# Design review: a minibinder for the SRC-1 SH2 domain

The target is the SH2 domain of the tyrosine protein kinase src-1 from Caenorhabditis elegans. SH2 domains typically recognize phosphotyrosine-containing peptides.

Target sequence: WYAGKIPRNRAERLVLSSHLPKGTFLIREREADTREFALTIRDTDDQRNGGTVKHYKIKRLDHDQGYFITTRRTFRSLQELVRYYSDVPDGLCCQLTFPA

The site spans a strand surface formed by target K54, H55, Y56, K57, K59, L61 and F68. Target R8, R28 and R30 make a basic patch at one end, while loops carrying T70, T71, R72 and G91 form the other.

The binder is a helical protein of 85 residues, starting from this sequence: SLEEERIYREYVRRYRLIREMLMEAAEEMREKGKTESENMRELKRVVKEIERLISSGNRDLRRLKRLLNKANDLTLKVQREYGAD

Predicted starting complex, target first:
Amino acid sequence: WYAGKIPRNRAERLVLSSHLPKGTFLIREREADTREFALTIRDTDDQRNGGTVKHYKIKRLDHDQGYFITTRRTFRSLQELVRYYSDVPDGLCCQLTFPA
Amino acid sequence: SLEEERIYREYVRRYRLIREMLMEAAEEMREKGKTESENMRELKRVVKEIERLISSGNRDLRRLKRLLNKANDLTLKVQREYGAD
């Protein structure tokens, strides 16, 4: 699921590939800020303009102590973040289901 | 109790992180020349209420939890409205 440094529009194309389920996802490095990550998720419930893919900033805690999307849960690693949101959406558009 | 104190300290920590996220979103709004959205106004109100409770020493953990959850949901909406990506 880790796509490295790819542009947002390429991430959207990857998660929108044919025959992939709702909740197909990847994590990428943001081009504008090398210390930030983004979670890109396929959201097939939204057939309106611009609503088929959602992007979430993955923030870092000071001193490399971890990661978070919302303050409800912080994680020591991106692997723990993926495991958590695979079990519960917890404010995201859906659960993470399939690595792009 | 010791557990209640631990939970309260965790809620204060979450509030500080949310405040930083609000400041970042507000700067992005200003940089992009966008007007303040309803979600941004509501997020500011919720953050101010949390700050008021903490500064007054009010340890209503249930209310803090409710407000923190609301603030977290609003941060996701605000980031989508003002984020570059």
């Amino acid at each position: 699921w880790y796509a490295g440094k790819i542009p947002r529009n390429r991430a959207e194309r990857l998660v929108l590939s044919s025959h992939l389920p709702k909740g197909t996802f990847l994590i990428r490095e943001r081009e504008a800020d090398t210390r930030e990550f983004a979670l890109t998720i396929r959201d097939t419930d939204d057939q309106r303009n611009g609503g088929t893919v959602k992007h979430y900033k993955i923030k870092r805690l000071d001193h490399d102590q971890g990661y978070f999307i919302t303050t409800r849960r912080t994680f020591r690693s991106l692997q723990e973040l993926v495991r958590y949101y695979s079990d519960v959406p917890d404010g995201l558009c859906c659960q993470l289901t399939f690595p792009a | 109790s010791l557990e209640e104190e631990r939970i309260y300290r965790e809620y204060v920590r979450r509030y500080r992180l949310i405040r930083e996220m609000l400041m970042e979103a507000a700067e992005e709004m200003r940089e992009k020349g966008k007007t303040e959205s309803e979600n941004m106004r509501e997020l500011k109100r919720v953050v101010k209420e949390i700050e008021r409770l903490i500064s007054s020493g009010n340890r209503d953990l249930r209310r803090l939890k409710r407000l923190l959850n609301k603030a977290n949901d609003l941060t996701l909406k605000v980031q989508r409205e003002y984020g570059a990506d």

It meets the target through helices 1 and 3 and its C-terminal tail. Every structure and outcome here comes from computation, and no affinity has been measured. Each step makes one change to the running best and is compared with it.

## 1. A84->V

Binder A84, in the tail, only grazes target R8. With valine there, the predicted binding outlook is strongly positive, and this becomes the running best.

V84 rests against target H55 and K57, and its backbone hydrogen-bonds to R8. Binder Q79 now touches target K57, and binder D85 gains backbone-mediated hydrogen bonds with target R28 and A32, although binder E24 loses its salt bridge to K57. The branched side chain probably fills space that alanine leaves open, steadying the tail.

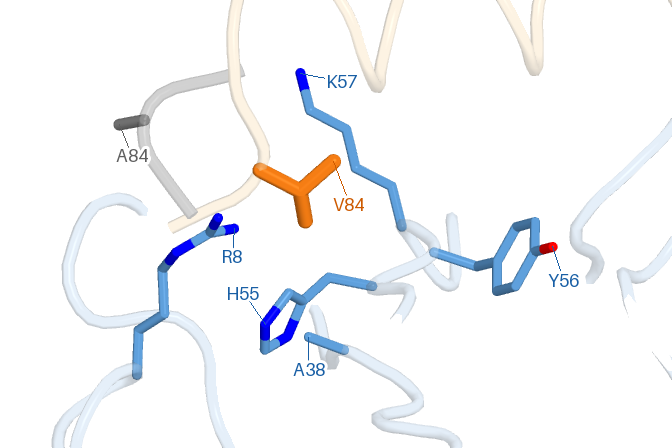
A84->V with the old binder laid onto the new pose, showing the old side chain in gray, the new in orange, and target R8, A38, H55, Y56 and K57 in blue. Dashes in these pictures mark polar contacts in a single prediction; only those that persist from model to model count as bonds in the text.

## 2. L76->S

Binder L76, on helix 3, lies against target Y56 and T70. With serine introduced, predicted affinity falls sharply, so leucine stays.

The binder cannot be placed reliably, which leaves no new contacts to interpret. A small polar side chain plausibly removes nonpolar contact that seats the helix.

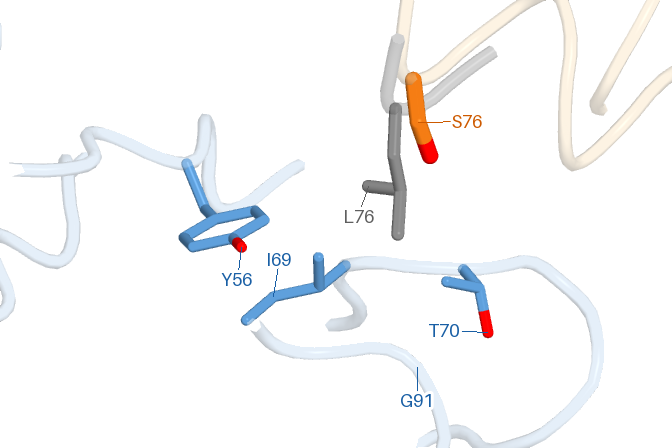
L76->S beside target Y56, I69, T70 and G91.

## 3. V84->S

Binder V84 touches target H55 and K57 and bonds to R8 through its backbone. Should serine replace it, recognition of the target is expected to deteriorate greatly. Valine is kept.

S84 merely brushes target R8, and binder Q79 leaves target K57. Binder M21 gains contact with target K59 and binder E24 a salt bridge to K57, but these apparently cannot replace valine's nonpolar fit.

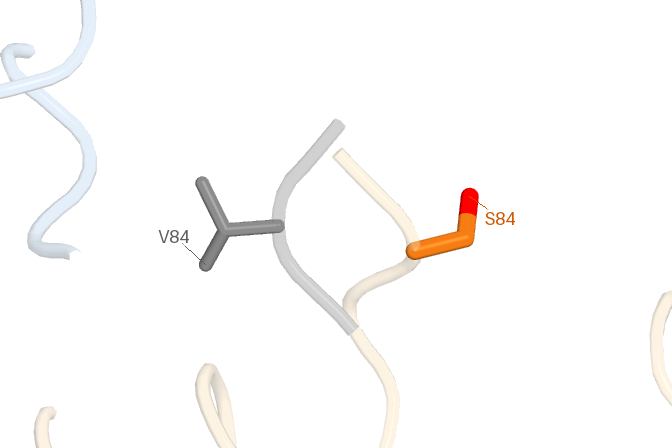
V84->S with the old binder laid onto the new pose and no target residue near enough to draw.

## 4. V84->Y

This step puts an aromatic ring where binder V84 meets target H55 and K57. Modelled target engagement is much reduced relative to the running best, and the change is dropped.

Y84 retains only the contact with target H55, while binder D85 loses its hydrogen bonds to target R28 and A32. Despite a new salt bridge from D85 to R28, the ring seems too large for the tail to sit as before.

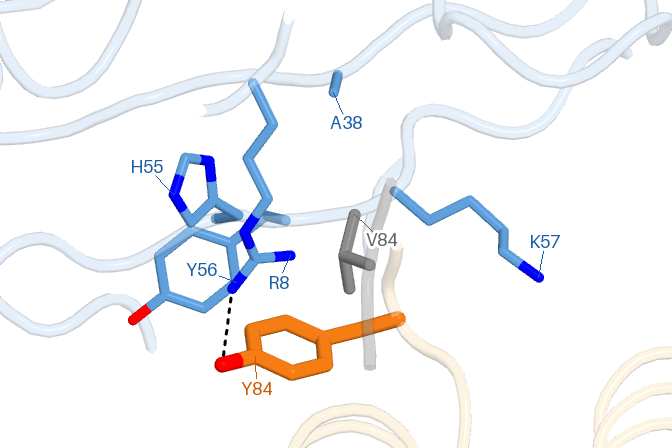
V84->Y among target R8, A38, H55, Y56 and K57.

## 5. R14->L

Binder R14, on helix 1, leans on target T71 and hydrogen-bonds to its backbone. According to the structural model, leucine here decreases binding, so arginine remains.

L14 still touches target T71, but its side chain cannot donate a hydrogen bond. Binder L17 also loses contact with target L61. The missing polar link is a likely cause.

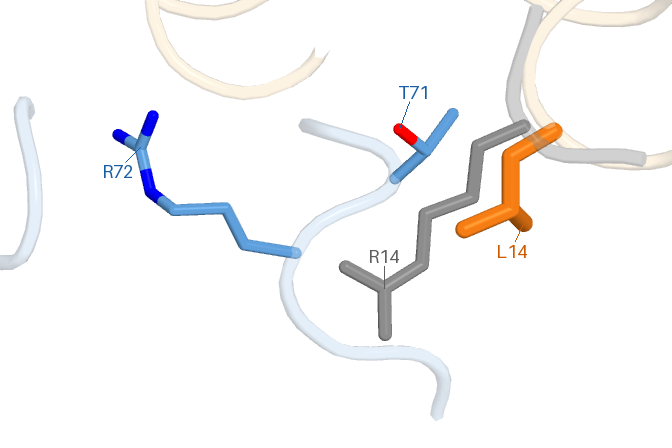
R14->L next to target T71 and R72.

## 6. D85->Y

The binder's last residue, D85, forms a salt bridge with target R30, touches and hydrogen-bonds to A32, and bonds through its own backbone to R28. With tyrosine, the direction of predicted binding is steeply downward. Aspartate stays.

Y85 spreads over target R30, H55, Y56 and K57, with backbone bonds to R8 and R28. However, the R30 salt bridge is gone, and binder V84 loses its hold on target R8 and H55. The bulky ring may gain its contacts at valine's expense.

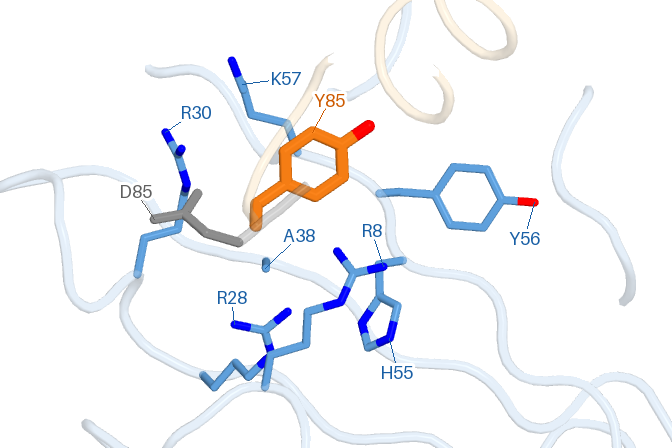
D85->Y with target R8, R28, R30, H55, Y56 and K57.

## 7. R13->M

Binder R13, on helix 1, has only marginal contact with target L61. The computed binding outlook for methionine is negative, and the running best stands.

M13 makes no persistent contact with the target. The contacts do not explain this loss.

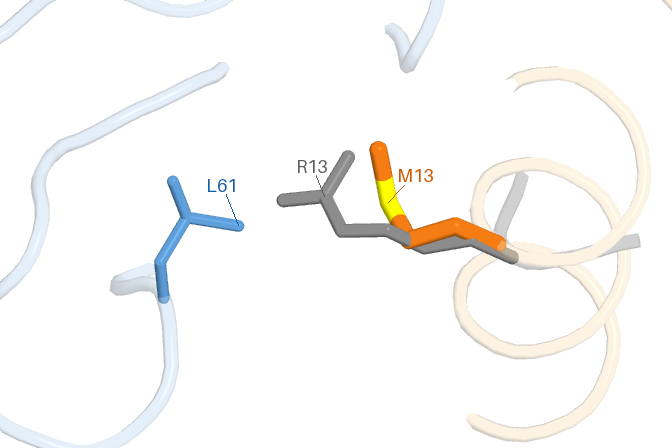
R13->M near target L61.

## 8. L76->V

Binder L76 sits against target Y56 and T70, and valine is a shorter nonpolar alternative. Once it is introduced, computed affinity drops a long way, so leucine is retained.

V76 reaches target Y56 but not T70. On binder helix 1, R14 loses its hydrogen bond to target T71, while L17 and I18 part from target L61 and T71, respectively. Leucine's reach appears to help position both contacting helices.

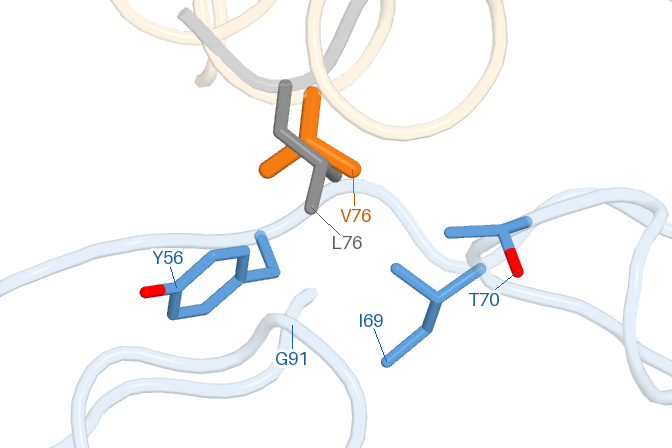
L76->V facing target Y56, I69, T70 and G91.

## 9. R80->Q

Binder R80, on helix 3, lies alongside target K54. Should glutamine take its place, recognition is predicted to improve. The running best now carries A84->V + R80->Q.

Q80 keeps the contact with target K54, adds Y56 and hydrogen-bonds to the H55 backbone. Binder Q79 now bonds to the backbone of target K57, the backbone of binder V84 bonds to target R28, and binder E28 pairs with target R30. Binder D85 gives up its bonds to target R30 and A32. A neutral amide probably suits the exposed strand backbone while removing a positive charge beside target K54.

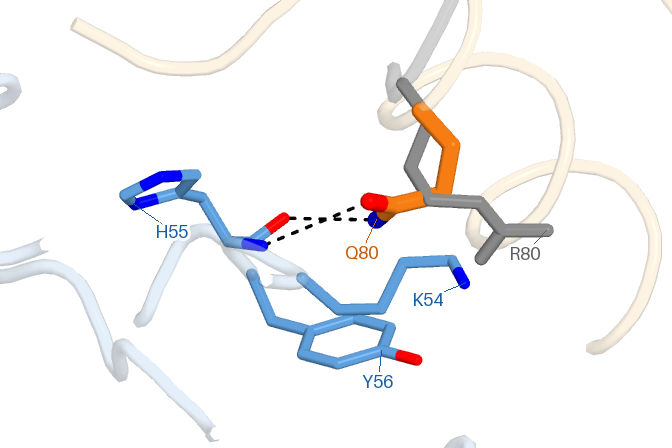
R80->Q alongside target K54, H55 and Y56.

## 10. D85->Q

In the running best, binder D85 holds target R28 through its backbone alone. With glutamine, predicted target engagement is comparable, and the change is not carried forward.

Q85 makes the same backbone bond, which likely explains why the acidic side chain is dispensable here.

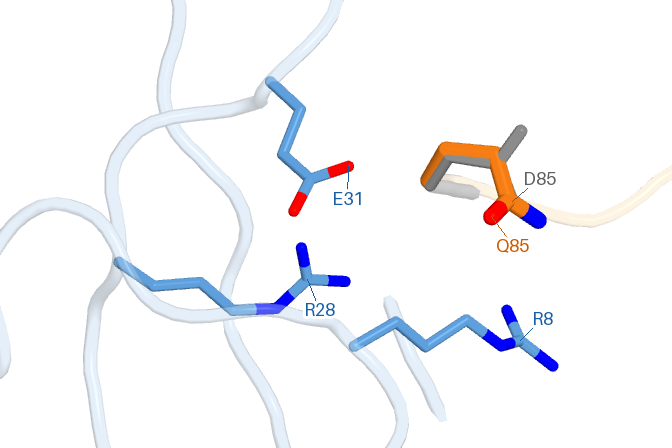
D85->Q near target R8, R28 and E31.

## 11. V46->T

Binder V46 is on helix 2 and has no lasting contact with the target. In the structural model, threonine leaves binding essentially unaffected, so valine stays.

T46 is also off the interface, though binder Q79 picks up a contact with target K57. The similar shape of threonine is presumably easy to accommodate.

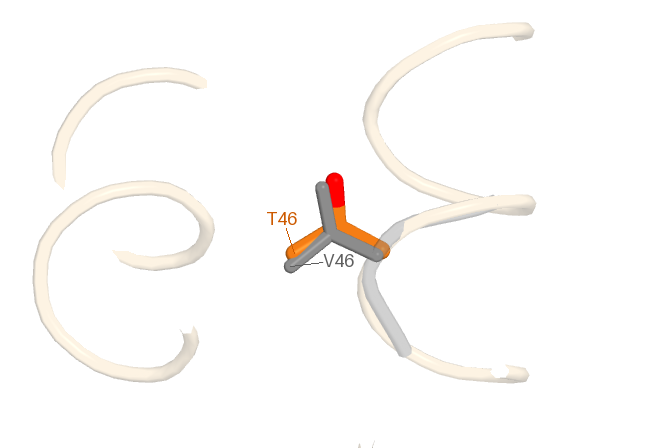
V46->T, with no target residue close enough to show.

## 12. L76->R

Binder L76 now nestles among target Y56, T70 and G91. For arginine, predicted binding points sharply downward, and the change is set aside.

R76 touches target Y56 and G91 and hydrogen-bonds to the G91 backbone, but loses T70. Binder R14 and N69 lose hydrogen bonds to target T71 and R72, respectively, and binder N72 no longer presses against T71. A long, charged side chain seems to disturb the fit along this loop.

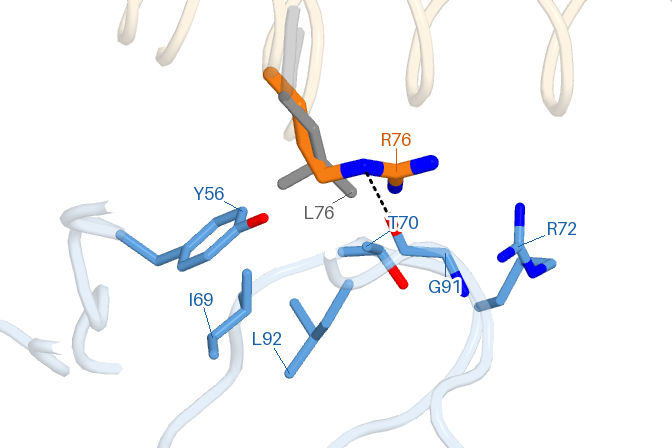
L76->R among target Y56, I69, T70, R72, G91 and L92.

## 13. D85->T

Threonine replaces binder D85, whose backbone bonds to target R28. The predicted binding outlook is neutral, and the running best is unchanged.

T85 keeps that bond and adds a backbone-to-backbone hydrogen bond with target E31, while binder E28 loses its salt bridge to target R30. These shifts may cancel, or each may matter little.

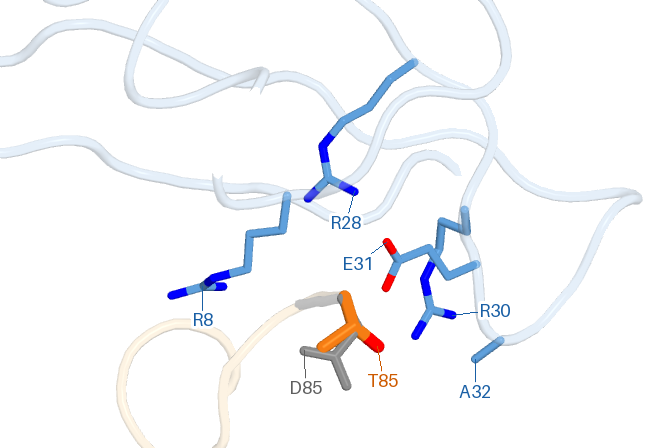
D85->T with target R8, R28, R30, E31 and A32.

## 14. V84->A

Binder V84 now covers target H55, Y56 and K57, with backbone bonds to R8 and R28. With the original alanine restored, modelled affinity falls, so valine remains.

A84 touches target H55 and Y56 but loses K57 and the bonds to the arginines. Binder L76 gains contact with target L92. Valine's extra bulk still appears to help seat the tail when binder Q80 is present.

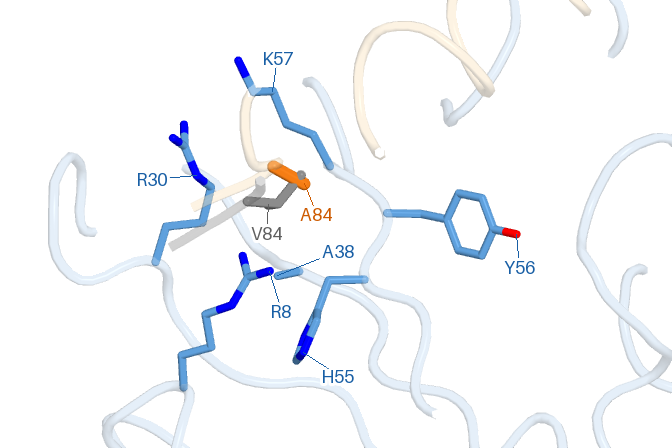
V84->A among target R8, R30, A38, H55, Y56 and K57.

## 15. A26->V

Binder A26, on helix 1, makes no regular contact with the target. Should it become valine, recognition is expected to continue about unaltered. Alanine is kept.

V26 does not engage the target either. Binder D85 regains its bonds to target R30 and A32, and binder Q79 rests on target K57, which suggests that these contacts add little by themselves.

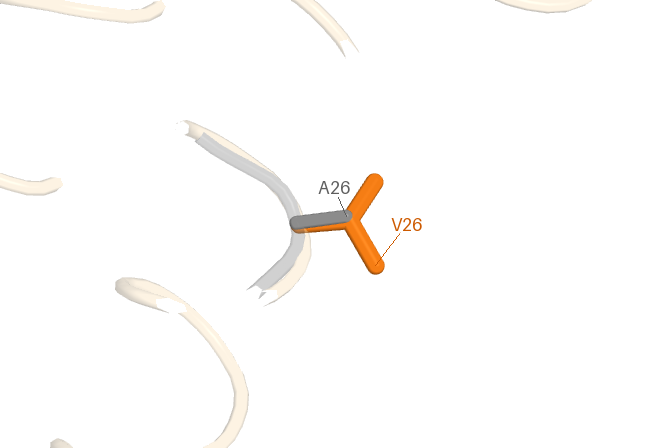
A26->V, with no target residue within drawing range.

## 16. Q80->H

Binder Q80 contacts target K54 and Y56 and bonds to the H55 backbone. Histidine reduces predicted target engagement relative to the running best, so glutamine stays.

H80 preserves the H55 bond and the Y56 contact but loses target K54. Binder V84 loses its links to target R28 and Y56, even as binder D85 recovers those to target R30 and A32. The rigid ring may satisfy the hydrogen bond in a geometry less suited to the tail.

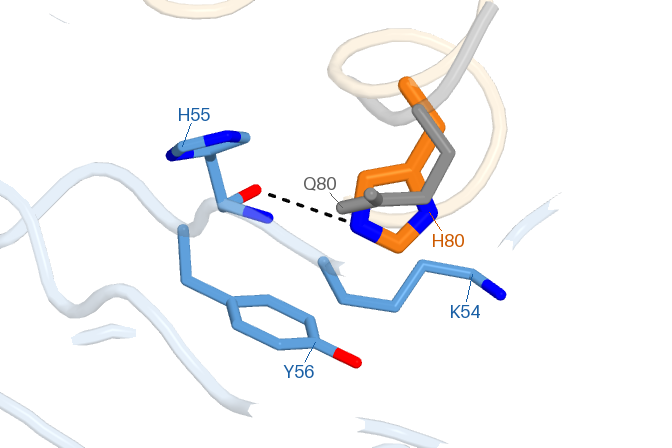
Q80->H beside target K54, H55 and Y56.

## 17. I18->K

Binder I18, on helix 1, rests against target T71. According to the model, lysine greatly decreases binding, and isoleucine is retained.

K18 scarcely reaches target T71. Binder N72 loses its close fit against that residue, and binder N69 its backbone bond to target R72. Lost nonpolar contact is a likely cause, perhaps compounded by adding positive charge near a basic site.

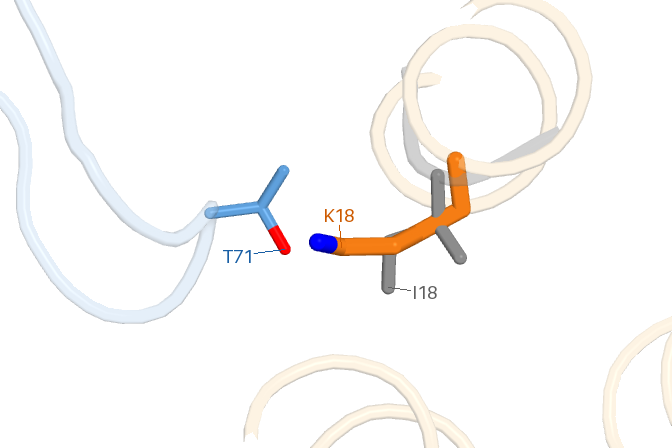
I18->K next to target T71.

## The resulting design and what the target favors

The overall best design is A84->V + R80->Q, which has a confidently modelled interface and is predicted to bind far better than the start.

Final sequence: SLEEERIYREYVRRYRLIREMLMEAAEEMREKGKTESENMRELKRVVKEIERLISSGNRDLRRLKRLLNKANDLTLKVQQEYGVD

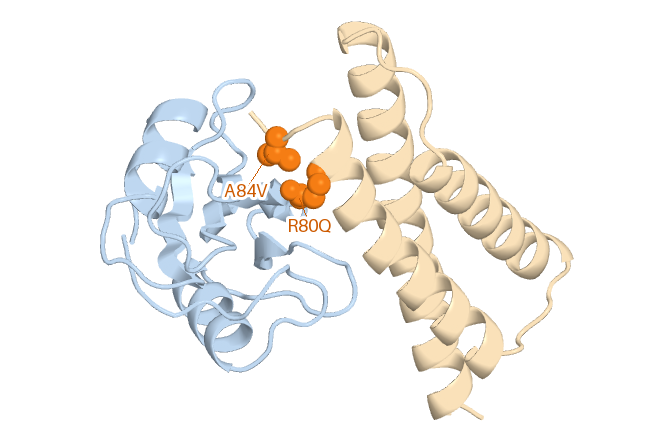
The whole final complex, with the target in pale blue, the binder in pale orange and the side chains from A84->V + R80->Q as orange spheres.

Along target K54 to K57, the predictions favor closely fitted, uncharged side chains at binder positions 76, 80 and 84. Leucine is strongly preferred at 76 over serine, valine or arginine. Glutamine at 80, which bonds to the strand backbone, is favored over arginine and histidine. Position 84 calls for a compact, branched nonpolar residue, with valine ahead of alanine and far ahead of serine or tyrosine.

Around target T71, the predictions favor a hydrogen-bonding arginine at binder position 14 and a nonpolar isoleucine at 18. They also prefer arginine to methionine at 13, for no clear structural reason. Binder N69, N72 and D73 engage the same target loop, and binder E24 and E28 pair with basic target residues, but their individual contributions are untested.

Binder positions 26 and 46 tolerate the modest changes tried, and 85 accepts glutamine or threonine once Q80 is in place. The predictions argue against tyrosine in the tail, positive charge at 18, 76 or 80, and new contacts that come at the cost of the fit at binder V84 or around target T71.